# Changes to a nanobody against an ArnR1-like protein

The target is an ArnR1-like winged helix-turn-helix domain-containing protein from Thermoprotei.

Target sequence: MNPREKLLAMLKAMVDRLVSPSDVIASTGLPRYEVLAAFHVFEALGIVKRVYSRGNYRLYQLTEEGVKLLKALEKKGDIKIDVEEVSIEAQEGEATISVEA

Starting nanobody, numbered sequentially along the chain: QVQLVESGGGLVQAGGSLRLSCAVSGRSLSDAAVGWFRQAPGKEREFVATIFWDIPVTLYADSVKGRFTISRDTAKNMVFLQMNSLKIEDTALYYCAVPLDFHGKRYNDPKYYDYWGQGTQVTVSS

A model of the two together, with the target as the first chain:
């Protein structure tokens, strides 16, 4: 399964569900470490939101941005990602990252 | 033995409001959710709203978001659906339902709900 297919599978597993990372591991069959790492990225980028936590038990829900990403990944073609200026390369001015959809 | 009894349905004009109640008996609702579903004549049963008993999460179908509010009274073991700005297309038989558990299940899919009430009719007239 290529990276795009893995990403799509994880997002599909969360549609209309409140899930823990363990629920996504069970439903996708993806390696535990990959799913756990992906949830960190998803939360940081606002793709999922944490709706409950108690100890190590956490539940997540797709955000509106998560649903938009899912719909974009289901289409053929590239995905365009626009980012704000990155302060680290500010010496050369503003940087823009674009991925054609 | 789990029993769910809906009440509060009736005839109301478009733009009006109704409040539905669901009394749940026969089990603890700890770690459970209570869902509202509706079925119009000739259509499939559709998701309306879900409330989780022990966590501060409520979920709504897009068609009712902003107009309907689900809530609960833990002392009375009851769930409520406040329906405002009612439309003709809201006309349906409304059911409450409880799953055995909510872990990893699609909260808007009726097949994952194990106990159902008899329903209460809501009719919205123009």
């Amino acid at each position: 399964m290529n990276p795009r297919e893995k990403l799509l599978a994880m997002l599909k597993a969360m549609v209309d569900r409140l899930v823990s990372p363990s629920d996504v591991i069970a439903s996708t069959g993806l390696p535990r470490y990959e799913v756990l790492a992906a949830f960190h990225v998803f939360e940081a980028l606002g793709i999922v939101k944490r709706v409950y936590s108690r100890g190590n038990y956490r539940l997540y829900q797709l955000t509106e941005e998560g649903v938009k990403l899912l719909k974009a990944l289901e289409k053929k073609g590239d995905i365009k990602i626009d980012v704000e200026e990155v302060s680290i390369e500010a010496q050369e001015g503003e940087a823009t990252i674009s991925v054609e959809a | 033995q789990v029993q769910l009894v809906e009440s509060g349905g009736g005839l109301v004009q478009a733009g009006g409001s109704l409040r539905l109640s669901c009394a749940v008996s026969g089990r603890s609702l700890s770690d459970a959710a209570v869902g509202w579903f509706r079925q119009a004549p000739g259509k499939e049963r559709e998701f309306v709203a879900t409330i989780f008993w022990d966590i501060p999460v409520t979920l709504y179908a897009d068609s009712v978001k902003g107009r309907f509010t689900i809530s609960r009274d833990t002392a009375k073991n009851m769930v409520f659906l406040q329906m405002n700005s009612l439309k003709i297309e809201d006309t349906a038989l409304y059911y409450c339902a409880v799953p055995l558990d909510f872990h990893g299940k699609r909260y808007n899919d009726p097949k994952y709900y194990d106990y159902w009430g008899q329903g209460t009719q809501v009719t919205v007239s123009s």

All structures and binding effects described here are computed rather than measured.

## 1. K105G and N108L

After K105G and N108L in CDR3, the binder is predicted to hold the target more loosely than the starting design does. Binder Lys105 only grazes target loop residues Asp16 and Arg17, whereas Asn108 rests against Asp16 and hydrogen-bonds to it. The design cannot be placed reliably on the target, but leucine's side chain cannot make that bond, which may contribute.

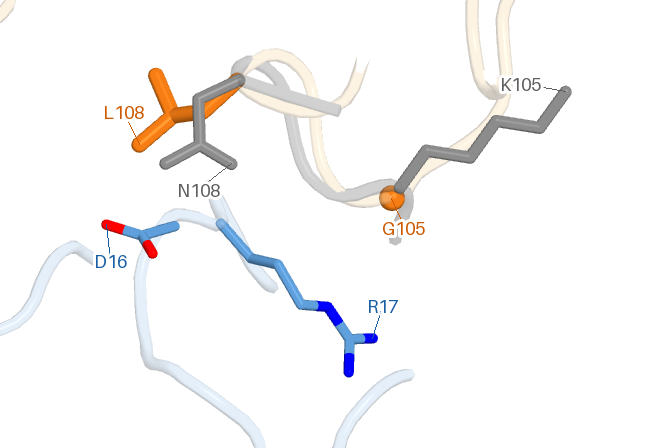
K105G and N108L overlaid on the earlier pose, with old side chains gray, new ones orange, and target Asp16 and Arg17 blue. Dashes in these pictures mark polar contacts in a single prediction; some don't hold up in repeat predictions, and the text doesn't count them.

## 2. L59N and R106Y

According to the model, L59N with R106Y likely diminishes binding. In the starting design, CDR2 Leu59 lies against target Leu18, while CDR3 Arg106 forms a salt bridge with target Asp16 and touches Arg17. The new contacts are uncertain, but losing either the hydrophobic side chain or the positive charge could be costly.

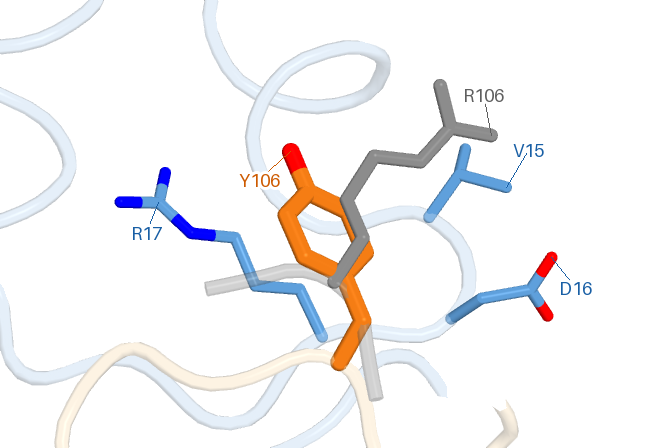
R106Y beside target Val15, Asp16 and Arg17.

## 3. K105T and N108D

The predicted affinity of the K105T, N108D design comes out behind that of the starting design. No dependable pose emerges. The changes remove a positive charge near target Asp16 and make its hydrogen-bond partner, binder Asn108, acidic, so repulsion is a plausible cause.

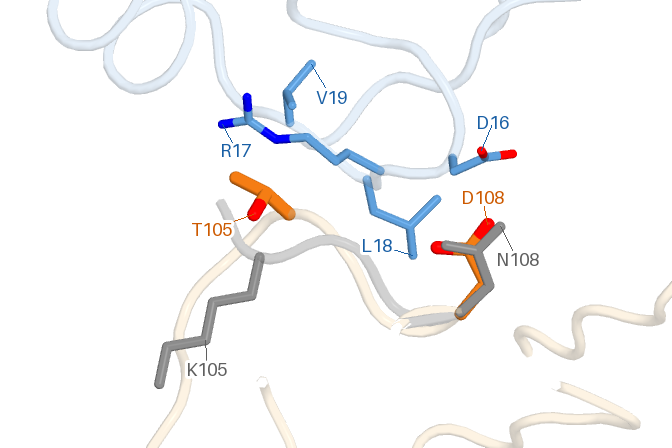
K105T and N108D overlaid on the earlier pose, near target Asp16 and Arg17.

## 4. P56F and V57I

Introduced into CDR2, P56F and V57I improve the predicted affinity, and both are carried forward. Binder position 56 makes no lasting target contact as either proline or phenylalanine. Binder Val57 touches target Leu18 and Val51, whereas Ile57 keeps only the Val51 contact, and binder Leu59 also loses its contact with Leu18. These contacts do not explain the gain, and neither change is tested alone.

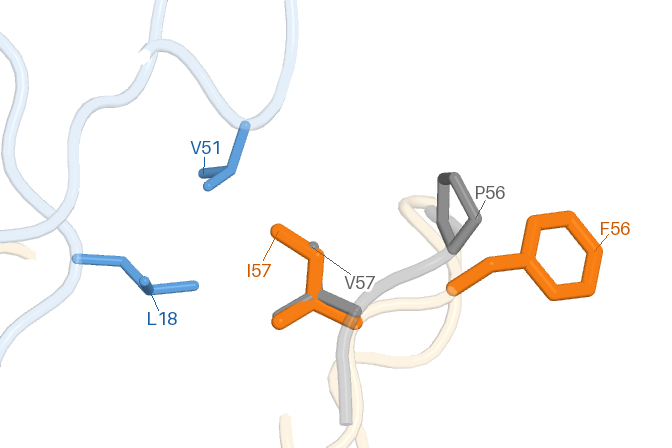
P56F and V57I with target Leu18 and Val51.

## 5. F52W and I55S

Given F52W and I55S, the design is expected to fall short of the best design so far, design 4. In CDR2, Phe52 sits against target Leu18 and Ile55 against target Tyr52. The new arrangement is unresolved, but tryptophan may crowd the first site, and serine offers little nonpolar surface to the second.

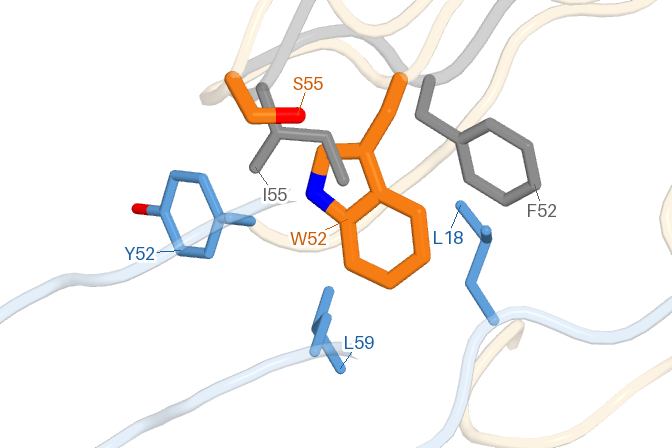
F52W and I55S with target Leu18, Tyr52 and Leu59.

## 6. I57P and L59F

Built from design 4, the I57P, L59F design is predicted to be the weaker binder. Beforehand, binder Ile57 meets target Val51 on a strand, and binder Leu59 brushes target Gln61. With no reliable new pose, one can only suggest that proline distorts the backbone or that phenylalanine fits poorly.

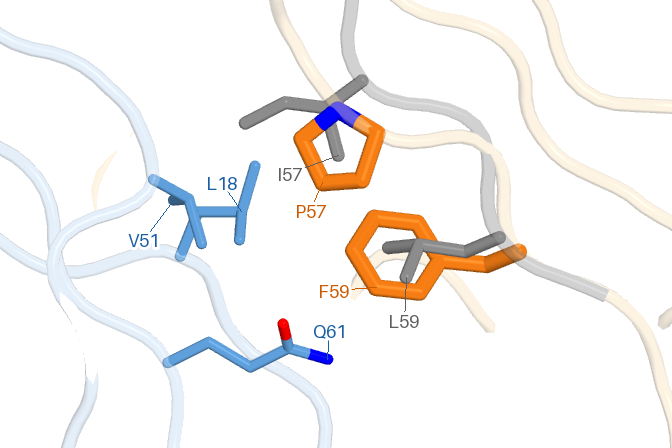
I57P and L59F with target Leu18, Val51 and Gln61.

## 7. D31E and I57N

After D31E and I57N, the modelled binder holds the target far more loosely than the best design so far does. CDR1 Asp31 has no stable target contact, while binder Ile57 leans on target Val51. Putting polar asparagine at that hydrophobic contact seems the likelier cause, although the new geometry is uncertain.

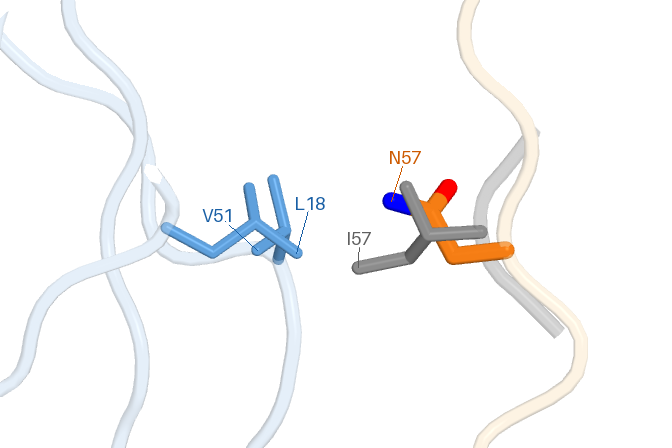
I57N overlaid on the earlier pose, near target Leu18 and Val51.

## 8. I55T and G104E

The model indicates that I55T with G104E likely diminishes binding greatly relative to design 4. Binder Ile55 contacts target Tyr52, and CDR3 Gly104 makes a backbone hydrogen bond to target Arg17. The design finds no clear placement. Glycine allows close approach and unusual backbone angles, either of which glutamate could prevent, and threonine may cover the tyrosine less well.

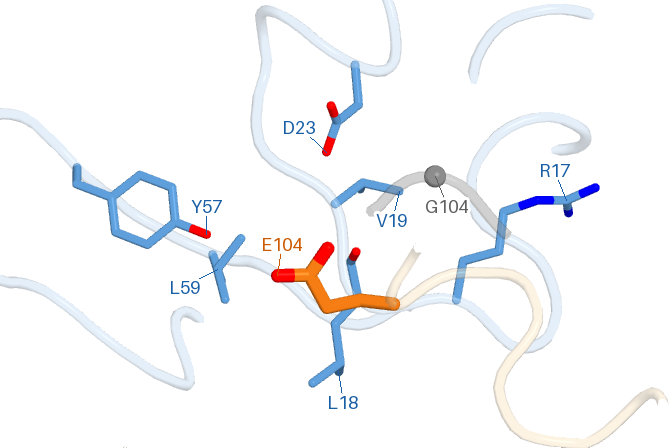
G104E overlaid on the earlier pose, among target Arg17, Leu18, Val19 and Asp23.

## 9. F52G and F102A

Set against design 4, the computed affinity of the F52G, F102A design comes out far behind. Binder Phe52 rests on target Leu18, and CDR3 Phe102 on target Leu59 in a strand. The new contacts are unknown, but removing both rings probably strips away hydrophobic packing.

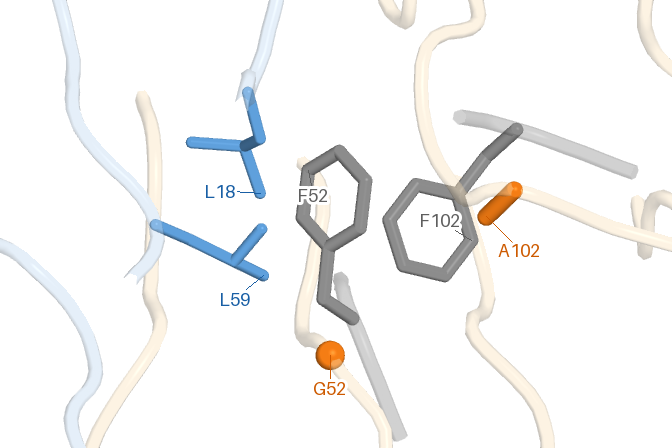
F52G and F102A with target Leu18 and Leu59.

## 10. I57L and G104M

Introduced into design 4, I57L and G104M severely compromise the predicted affinity. Leucine retains the hydrophobic character that binder Ile57 presents to target Val51, whereas methionine adds bulk where binder Gly104 bonds to target Arg17. Crowding at position 104 would fit design 8 too, though no trustworthy pose confirms it.

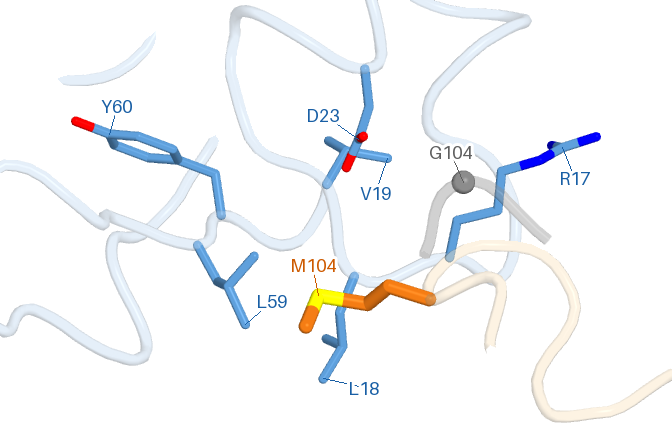
G104M overlaid on the earlier pose, among target Arg17, Leu18, Val19 and Asp23.

## 11. K105Q and N108T

With K105Q and N108T, binding is expected to fall short of the best design so far. Glutamine removes binder Lys105's charge near target Asp16, and threonine may be too short to reproduce binder Asn108's hydrogen bond to that residue. The model leaves the new contacts unsettled.

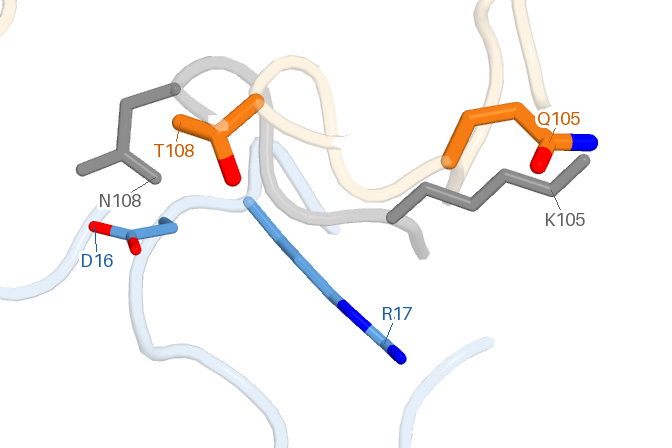
K105Q and N108T beside target Asp16 and Arg17.

## 12. F102W and D109S

Built from design 4, the F102W, D109S design is predicted to be much the stronger binder, and both CDR3 changes are carried forward. Binder Trp102 lies against target Leu59, as phenylalanine does, while position 109 has no persistent target contact before or after. Elsewhere, binder Leu59 regains its contact with target Leu18. The larger ring may cover the hydrophobic surface more fully, but its effect cannot be separated from that of D109S.

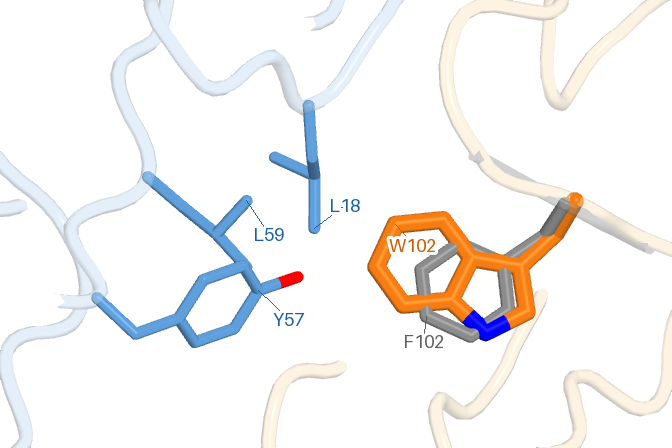
F102W with target Leu18, Tyr57 and Leu59, the old binder overlaid on the new pose.

## 13. I51N and G104H

After I51N and G104H, the binder is predicted to hold on far more loosely than the best design so far, now design 12. CDR2 Ile51 does not consistently touch the target, so asparagine there may act through the binder's own fold. Histidine may obstruct the backbone bond from binder Gly104 to target Arg17, although the resulting pose is unclear.

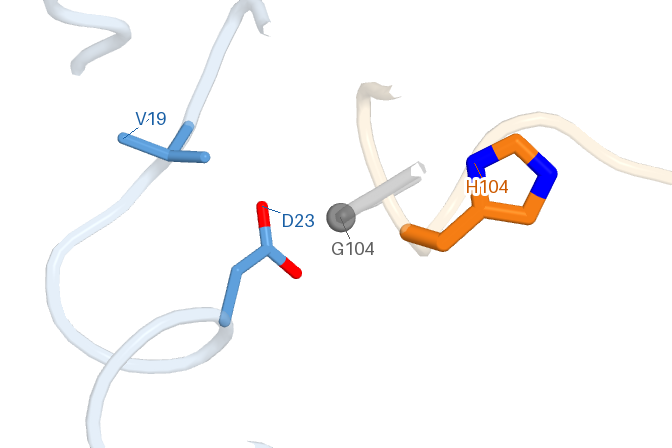
G104H overlaid on the earlier pose, near target Val19 and Asp23.

## 14. K105R and Y107F

By the model's account, K105R with Y107F likely diminishes binding relative to design 12. Binder Arg105 skims target Asp16 and Arg17 just as lysine does. Binder Phe107 keeps tyrosine's packing against both residues and its backbone-to-backbone hydrogen bond with Asp16. The unchanged contacts leave the decline unexplained.

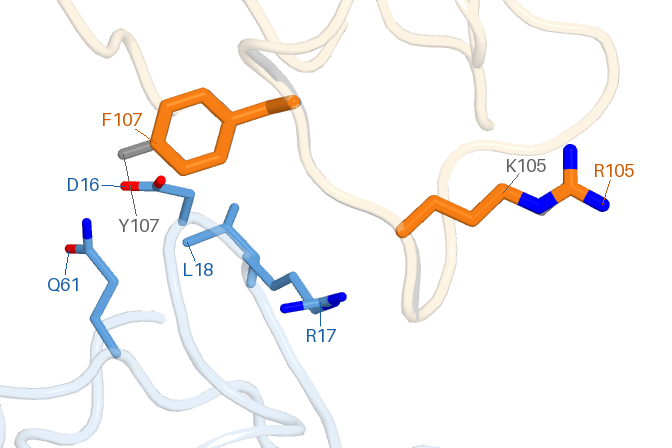
K105R and Y107F with target Asp16, Arg17, Leu18 and Gln61.

## 15. T58S and Y107Q

The predicted affinity of the T58S, Y107Q design comes out far behind that of design 12. CDR2 Thr58 makes no sustained target contact, whereas binder Tyr107 lies along target Asp16 and Arg17. The new interface is undetermined, but losing the ring may remove packing that supports the backbone bond to Asp16.

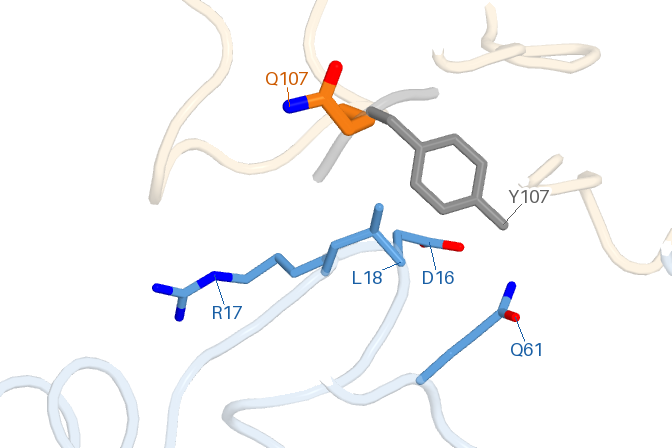
Y107Q with target Asp16, Arg17, Leu18 and Gln61.

## 16. L59N and R106Y

Introduced this time into design 12, L59N and R106Y greatly compromise the computed affinity. Binder position 59 trades packing against target Leu18 for a hydrogen bond to target Gln61. Binder Tyr106 still touches target Asp16 and Arg17 and avoids arginine's like charge near Arg17, but loses the salt bridge to Asp16.

The binder also moves: its Trp102 gains packing against target Leu18 and its His103 against target Tyr57, while its Ile57 loses a Leu18 contact present in design 12. The new interactions apparently fail to make up for those lost.

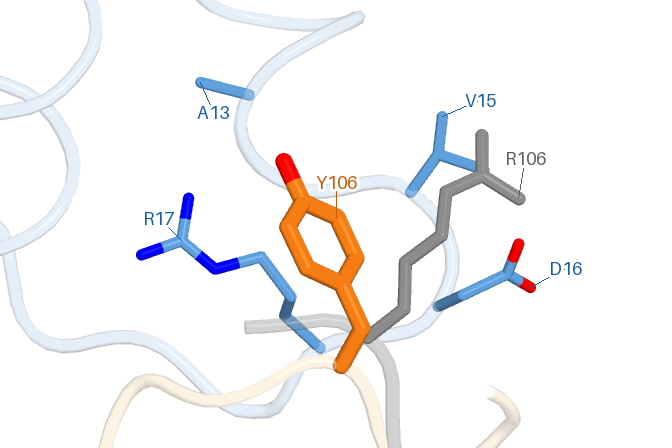
R106Y beside target Ala13, Val15, Asp16 and Arg17.

## 17. F52K and G104F

Given F52K and G104F, binding is expected to fall far short of the best design so far. Lysine puts a charge where binder Phe52 meets hydrophobic target Leu18, and phenylalanine adds a ring where binder Gly104 bonds to target Arg17. Either could disrupt the interface, and no firm pose distinguishes them.

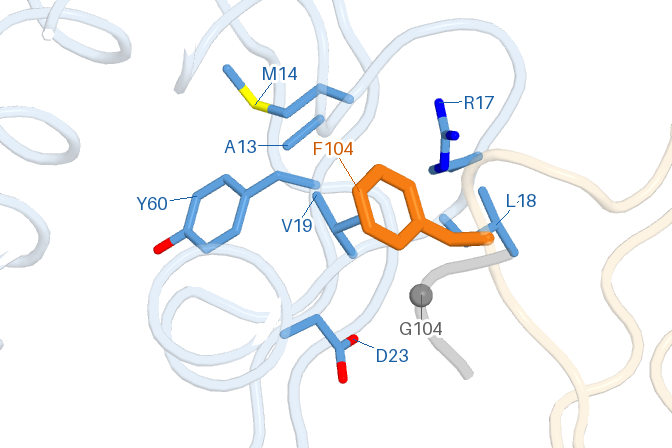
G104F overlaid on the earlier pose, among target Arg17, Leu18, Val19 and Asp23.

## Overall best design

Design 12 is the best overall. It carries P56F, V57I, F102W and D109S, has a confidently modelled interface, and is predicted to bind far better than the starting design.

Final sequence: QVQLVESGGGLVQAGGSLRLSCAVSGRSLSDAAVGWFRQAPGKEREFVATIFWDIFITLYADSVKGRFTISRDTAKNMVFLQMNSLKIEDTALYYCAVPLDWHGKRYNSPKYYDYWGQGTQVTVSS

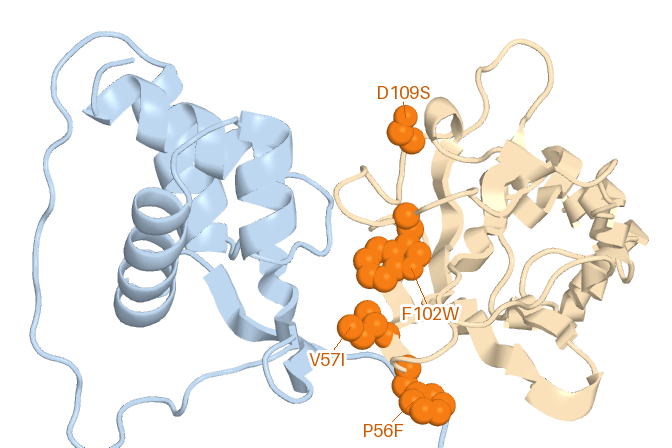
The final complex, with the target pale blue, the binder pale orange and the changed side chains as orange spheres.

## What the target wants from a binder

The predictions favor hydrophobic side chains facing target Leu18 and the nearby strands. Binder Phe52, Ile57 and Leu59 gather around Leu18, with Ile57 also reaching target Val51. Binder Ile55 covers target Tyr52, and the large aromatic Trp102 covers target Leu59.

Along the target's Asp16 and Arg17, they favor specific CDR3 chemistry: Gly104 for its backbone hydrogen bond, positive Arg106 for the salt bridge, aromatic Tyr107 for packing and backbone pairing, and neutral Asn108 for its hydrogen bond. Binder His103 adds a hydrogen bond to target Tyr57.

Because every change comes in a pair, individual effects remain inferences. The predictions argue against small or polar residues at the hydrophobic contacts, against replacing the partners of target Asp16, and especially against bulk at binder position 104, where every replacement tried accompanies a large predicted loss.